# Tuning a nanobody against an MmcQ/YjbR family protein

The target is an MmcQ/YjbR family DNA-binding protein from *Phenylobacterium*. The site considered here spans several strands, their adjoining loops and a helical stretch, and mixes aromatic, aliphatic and charged side chains.

Target sequence: MVTPDNLRHLALLLPETQEGDDHGKPAFLVGKKIFCTLSEEAAVVRLAAEDQHNLLEDGVIEAIPGYWGRKGWTRVHLPAADEARVKTLPRLAWDGVAPKRIPRP

The binder is a nanobody (VHH) of 116 residues, which starts as: EVQLVESGGGLVQPGRSLTLSCAASGFSVRTKAMGWYRQAPGKQRELVAAIFGEDTQYADSVKGRFTISRDNAKNSIYLQMNSLRPEDTALYYCAARPLVDEASYWGQGTQVTVSS

Predicted starting complex, target first:
């Protein structure tokens, strides 16, 4: 199982990523845009529409209901999700919002 | 402890403006999905405006007249209400509604009454 702390470390390796203040619930930003938030058993990532569509898996990776899901916000149930797949999500989300001027790692 | 405190409601004439404020404590508004909801007597509570990161959403009935905004330094959100109409009369609630399965938090509400 990928832990929230594992994802936190992965997110912070991404260029110009900052952790926002959130009482016990980390959020990660690049260029003042949020791309990932974490809770005890879930991650929420903002994915491009194609990535979101390709990654959906009932009960594991689901678009947030309503408007936010249509913007690309996607919930990941960490206890159930594939470790290798989940570890790629911070980079996918970051890439979708990071300013073009930042070299992609 | 999460706490949301609304202010700025009142009685105003049609066509006038009001600004509602919501001061949050126990979490940062910078990284939380937040919104304004309203409920008129005998009606269901409805979304007025929501904000999360750089994304905003508005009910069709208020689009172009109302603007949600956030001040991270004051840990507050606002609703600028222009061109008020009698049908905007309602109790307005500030809410923090997480995107994941976590508790939603609501303020006690501030009354807005638009009347001649």

All structures and binding outcomes here are computed predictions, and none has been measured in an experiment. Residues are numbered sequentially along each chain, not by an antibody scheme. Each trial mutates the best design so far, called the parent sequence, and is compared with it.

## 1. L99Y

How does L99Y look for binding? Very poor: predicted binding deteriorates sharply.

Leu99, in the binder's CDR3, rests against a hydrophobic patch formed by the target's Ile64, Trp68 and Trp73. With tyrosine there, the nanobody cannot be placed reliably, so there are no new contacts to read. The longer, rigid ring may not fit where leucine does. Leucine stays.

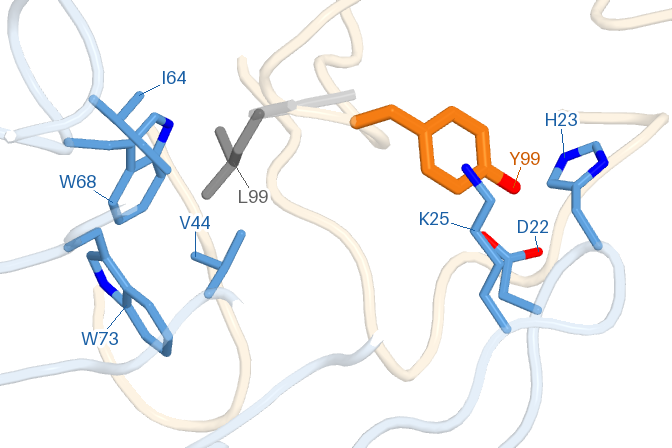
L99Y near the target's Ile64, Trp68 and Trp73, with the old side chain gray, the new one orange and target residues blue. Throughout, dashed lines are the polar contacts of just the one model drawn; the discussion ignores those that don't recur across predictions.

## 2. T56I

How does T56I compare with the parent sequence in affinity? It is predicted to outperform it.

This CDR2 residue hydrogen bonds to the target's Tyr67 through its backbone, both before and after, so the contacts do not explain the gain. Isoleucine keeps threonine's branched shape while giving up its hydroxyl. T56I is carried forward.

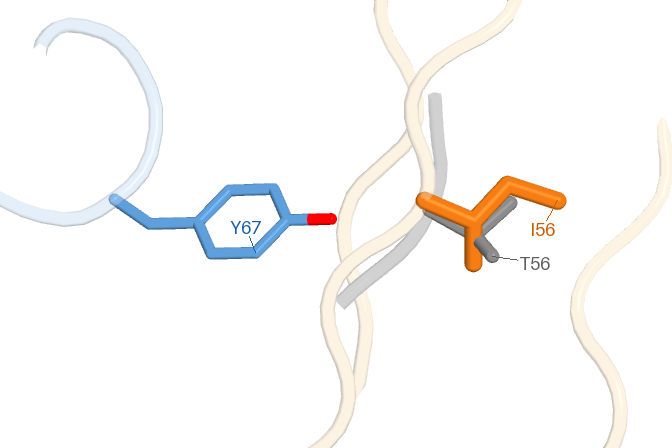
T56I beside the target's Tyr67.

## 3. F27L

After F27L, does the binder attach better? No, it is expected to attach about as before.

Phe27 in CDR1 only grazes the target's His23, and leucine does the same, which suggests that the aromatic ring adds little to the interface. The parent sequence keeps phenylalanine.

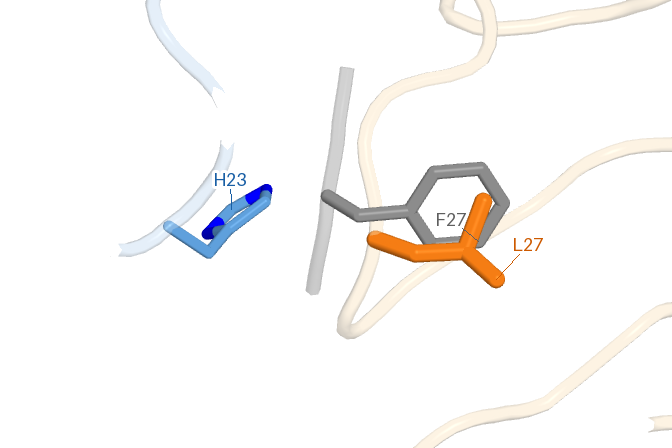
F27L beside the target's His23.

## 4. T31Y and G53A

Would T31Y and G53A together make the nanobody bind any differently? Yes, more strongly, according to the prediction.

Thr31 in CDR1 touches the target's Ala27 and Ile34. Tyrosine keeps both and reaches across the strands to Gly20, Asp21, Asp22 and Leu29, as a broad, flat ring can. In CDR2, Gly53 hardly reaches the target's Ile34, whereas alanine settles against both Ile34 and Trp73.

Elsewhere, the binder's Arg30, Phe52 and Val100 lose contact with the target's Leu29, Ile34 and Val44, respectively. The new packing plausibly outweighs these losses, though neither mutation can be credited alone. Both are carried forward.

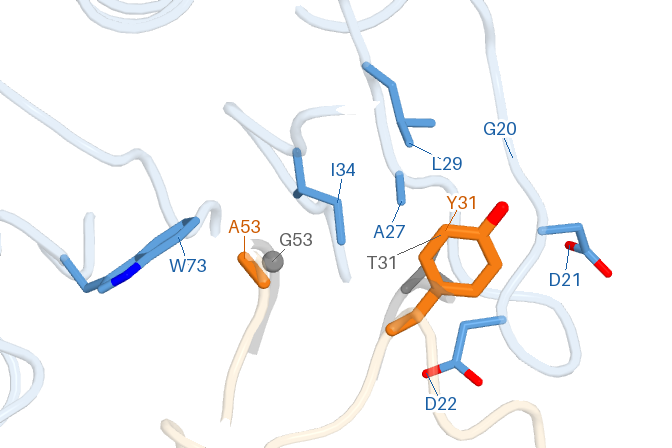
T31Y and G53A with the target's Gly20, Asp21, Asp22, Ala27, Leu29, Ile34 and Trp73.

## 5. A53L

Does A53L strengthen, weaken or preserve binding? It weakens it greatly, by the computed estimate.

The binder's Ala53 already lies against the target's Ile34 and Trp73, and the leucine variant yields no trustworthy arrangement of the complex. A likely reading is that this space has room for a methyl group but not for a large branched side chain. Alanine stays.

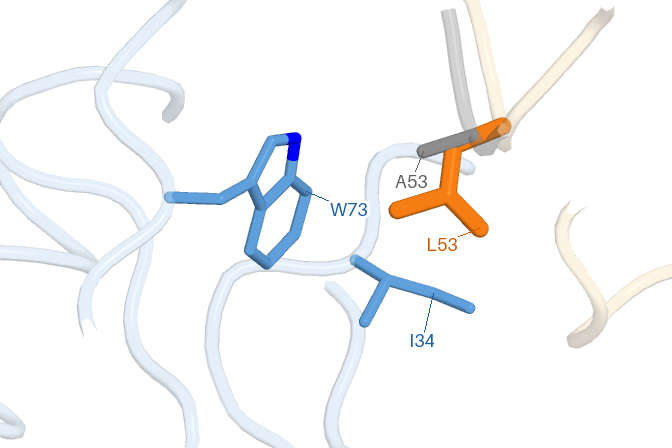
A53L with the target's Ile34 and Trp73.

## 6. K32F

Would the K32F variant lose grip on the target? Yes, its grip is predicted to loosen.

The binder's Lys32, in CDR1, forms a salt bridge with the target's Asp22, although it also lies near the positive Lys25. Phenylalanine makes no lasting contact. CDR3 shifts too: Leu99 leaves the target's Ile64 and Trp73 and gains a backbone hydrogen bond to Arg75, while Val100 moves from Arg75 to Thr37 and Leu38. The salt bridge seems to be worth more than relief from the nearby like charge, and lysine is retained.

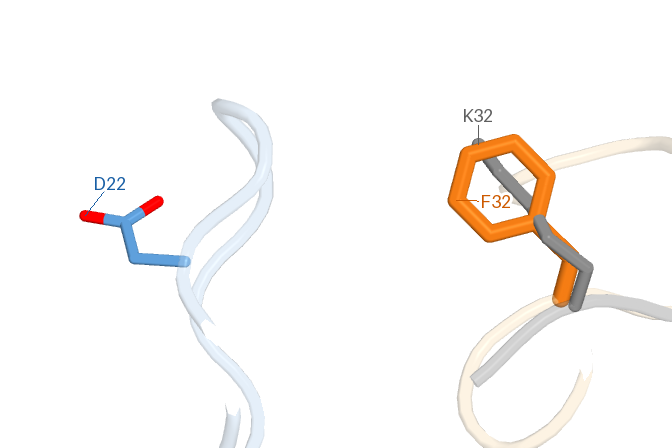
K32F beside the target's Asp22.

## 7. F52R

What is the outlook for binding with F52R? Very poor: modelled binding falls a long way.

Phe52 in CDR2 lies against the target's Trp68 and Trp73. Arginine touches both, plus Ile34, but forms no salt bridge. The binder's Tyr31 and Ala53 lose the target's Ala27 and Trp73, respectively, and Ile56 loses its hydrogen bond to Tyr67. New contacts with the target's His23, Lys32 and Tyr67 apparently do not compensate. In this parent sequence, the cost may come from placing an unpaired charge among hydrophobic residues. Phenylalanine stays.

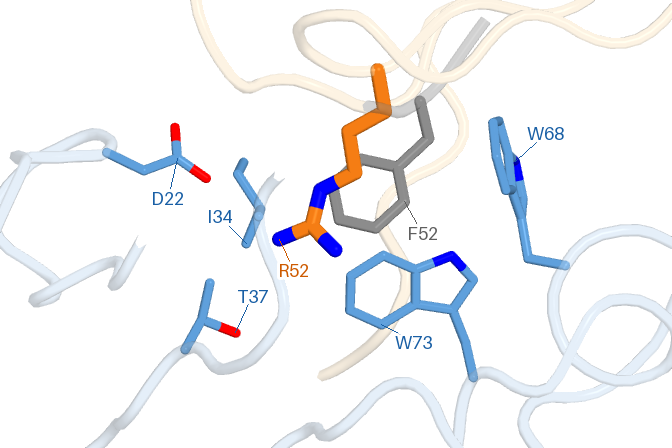
F52R with the target's Asp22, Ile34, Thr37, Trp68 and Trp73.

## 8. D101E

How does D101E measure up to the parent sequence? Their predicted affinities match closely.

Asp101 in CDR3 has no persistent target contact in this parent sequence. Glutamate carries the same charge one carbon farther out and finds none either, and the mutation is not kept.

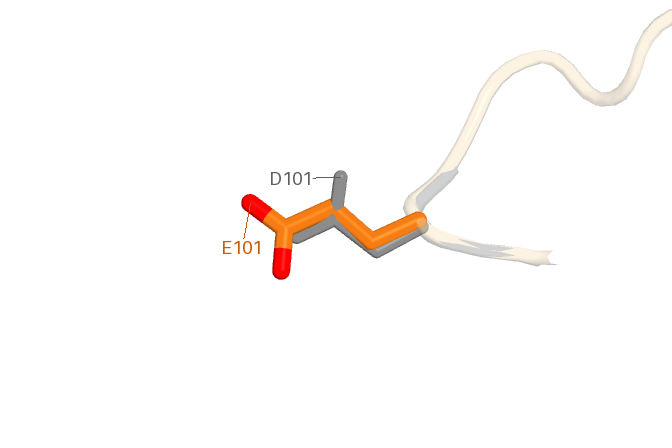
D101E, with no target residue close enough to be drawn.

## 9. I56T

Does the binder attach better after I56T? No, it is predicted to attach less well.

Restoring threonine leaves the backbone hydrogen bond to the target's Tyr67 in place. The result agrees with trial 2, and again the contacts offer no reason for it. Isoleucine remains.

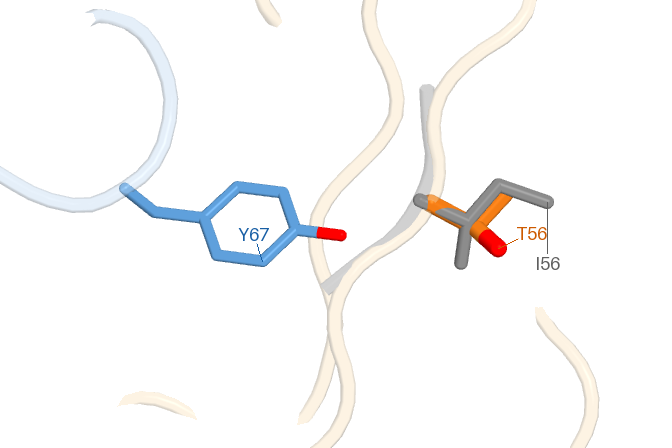
I56T beside the target's Tyr67.

## 10. Q57R and E102S

Would Q57R with E102S change how the nanobody binds? Yes, it is expected to bind more weakly.

At CDR2 position 57, arginine keeps glutamine's contact with the target's Tyr67 but brings a positive charge close to the target's Arg70. In CDR3, serine gives up the salt bridge from Glu102 to the target's Lys25. Either electrostatic change could be responsible, and neither mutation is kept.

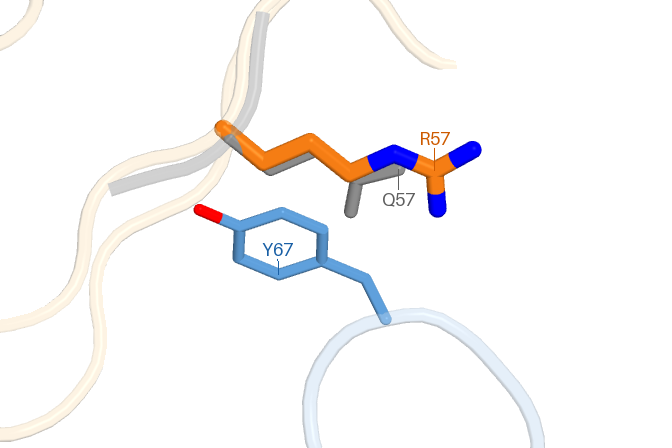
Q57R beside the target's Tyr67.

## 11. A33T

Is binding strengthened, weakened or preserved by A33T? Weakened, by this prediction.

Ala33 in CDR1 touches the target's Trp68, and so does threonine. A bulkier, more polar group may sit less comfortably against the ring, but the contacts alone do not show why. Alanine stays.

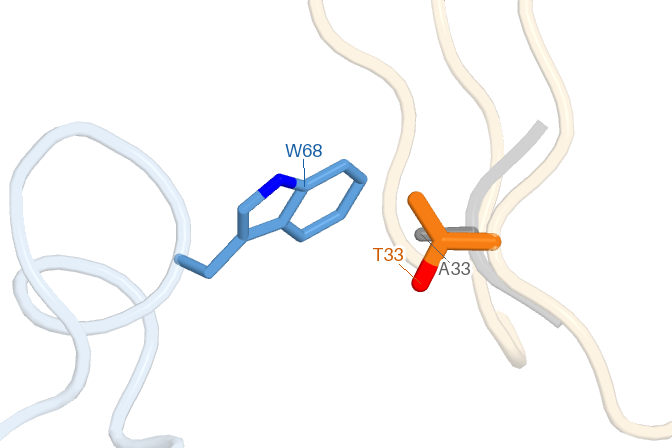
A33T beside the target's Trp68.

## 12. Y31T and E102G

If Y31T and E102G were made together, would the binder lose grip? Yes, its modelled grip loosens.

Threonine at position 31 retains only the target's Ala27 and Ile34 from tyrosine's wide footprint. Glycine at 102 removes the salt bridge to the target's Lys25, and the binder's Leu99 also slips off Trp73. The result fits a useful role for Tyr31, but the two mutations cannot be separated. Both are dropped.

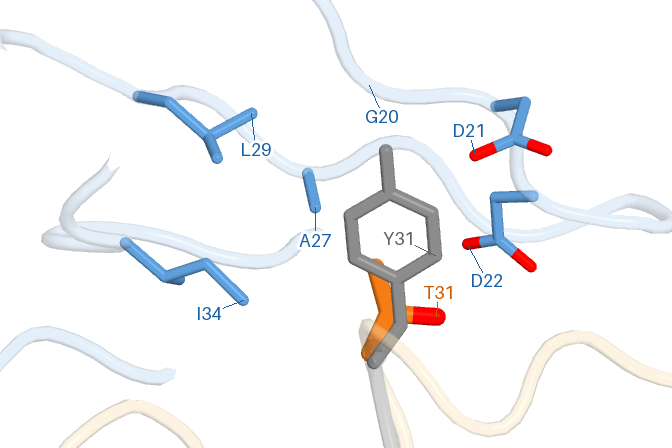
Y31T with the target's Gly20, Asp21, Asp22, Ala27, Leu29 and Ile34.

## 13. P98D

How does P98D look for binding? Promising: predicted binding improves.

Pro98 in CDR3 makes no stable contact, whereas aspartate forms a salt bridge with the target's Lys25, taking over from the binder's Glu102. Nearby, Val100 trades the target's Arg75 for Leu38, Ser39 and Ala42, and Leu99 loses Trp73. The gain may reflect a better placed charge, a loop freed from proline's constraint, or both. P98D is carried forward.

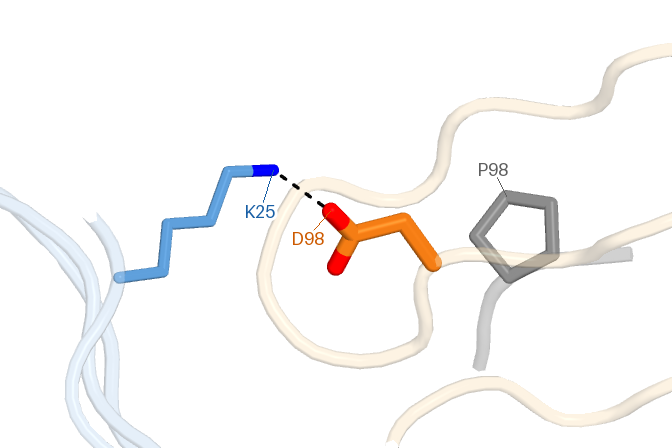
P98D beside the target's Lys25.

## 14. R97Q

Where does R97Q stand against the parent sequence? About level in computed affinity.

Arg97 in CDR3 only brushes the target's Ile64 and Trp68, and glutamine brushes Trp68 alone. Neither appears to contribute much to the interface, and arginine stays.

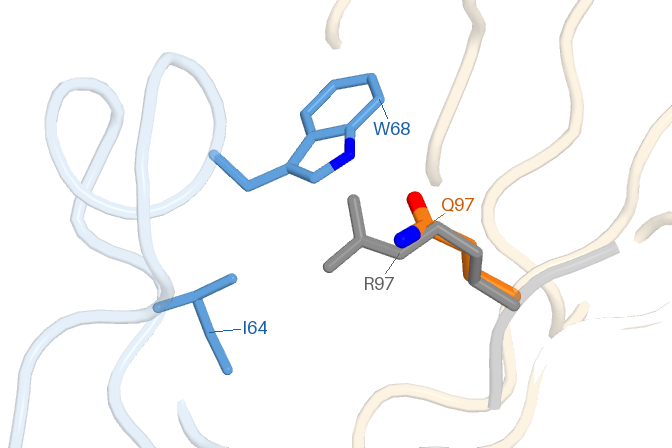
R97Q with the target's Ile64 and Trp68.

## 15. E54D

Does E54D help the binder attach? No, predicted attachment is much as before.

Glu54 in CDR2 leans on the target's Lys33, which the shorter aspartate scarcely reaches. That packing therefore seems to matter little, although the trial does not test the negative charge. Glutamate is retained.

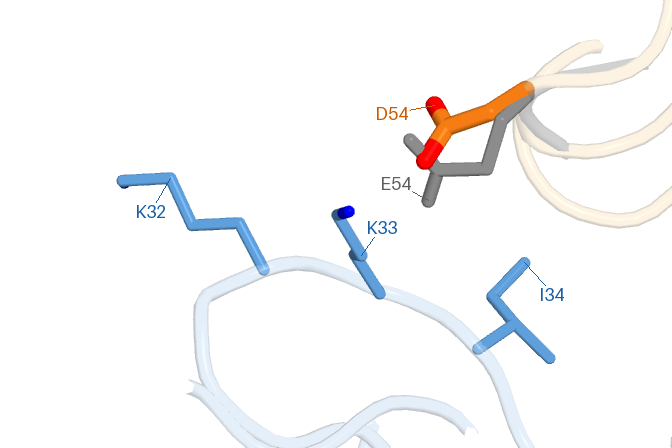
E54D with the target's Lys32, Lys33 and Ile34.

## 16. F52R

Would F52R make the current parent sequence bind any differently? No, essentially no differently, in the prediction.

Arginine again touches the target's Ile34, Trp68 and Trp73, but now it also forms a salt bridge with Asp22 and a hydrogen bond to Thr37. Elsewhere, the binder gains contacts with the target's His23 and Tyr67, and its Lys32 no longer sits near Lys25. Its Ser28 and Tyr31 lose the target's Asp22 and Ala27, respectively.

Polar partners for the arginine may explain why a mutation so costly in trial 7 is tolerated here. The two parent sequences differ only by P98D, so a change in one loop can alter the predicted effect of a change in another. Phenylalanine is kept.

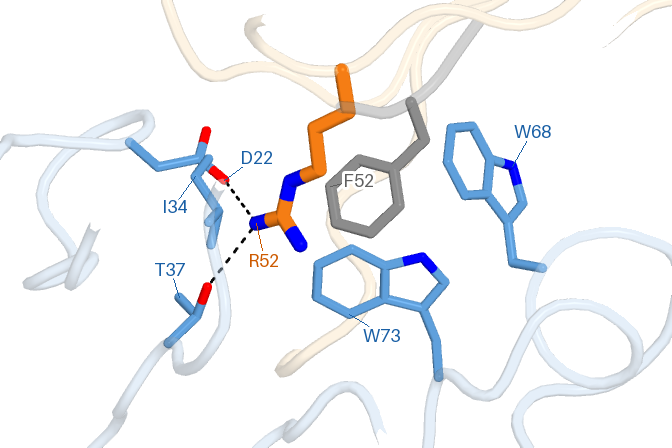
F52R with the target's Asp22, Ile34, Thr37, Trp68 and Trp73.

## The best design and what the target favors

The best design of the series carries T31Y, G53A, T56I and P98D. Its predicted binding is far better than that of the start, and its interface is modelled with confidence.

Final sequence: EVQLVESGGGLVQPGRSLTLSCAASGFSVRYKAMGWYRQAPGKQRELVAAIFAEDIQYADSVKGRFTISRDNAKNSIYLQMNSLRPEDTALYYCAARDLVDEASYWGQGTQVTVSS

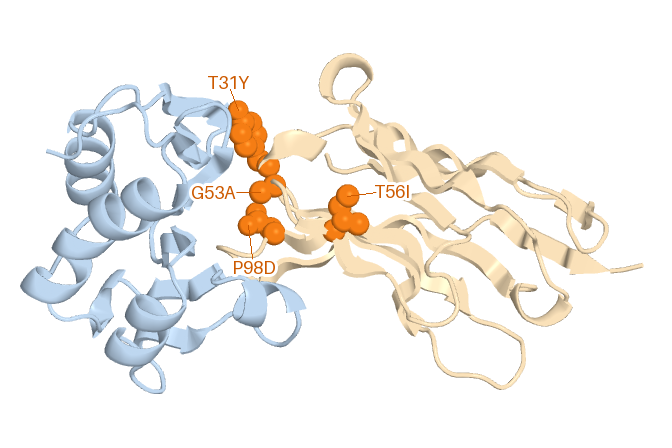
The whole final complex, with the target pale blue, the binder pale orange and the side chains that differ from the start as orange spheres.

The predictions favor closely fitted hydrophobic side chains around the target's Ile34, Ile64, Trp68 and Trp73: leucine at binder position 99, phenylalanine at 52, and small alanines at 33 and 53. Tyrosine at 31, favored together with Ala53, covers the neighboring strands, and Val100 lies along the target's Leu38, Ser39 and Ala42 to Val44. Isoleucine is preferred to threonine at 56, for reasons the contacts do not reveal.

Around this core, the predictions favor complementary charges. The binder's Lys32 pairs with the target's Asp22, its Asp98 and Asp101 with Lys25, and its Glu102 with Arg75. Its Asp55, never varied here, pairs with the target's Arg46 and hydrogen bonds to Trp73. Binder positions 27, 54, 97 and 101 tolerate the substitutions tried.

The changes to avoid, by these predictions, are extra bulk at 33, 53 or 99, loss of the salt bridge at 32, and a charge at 52 that has no partner. Arginine at 57 and removal of the acid at 102 also call for caution, although each is tested only alongside another mutation.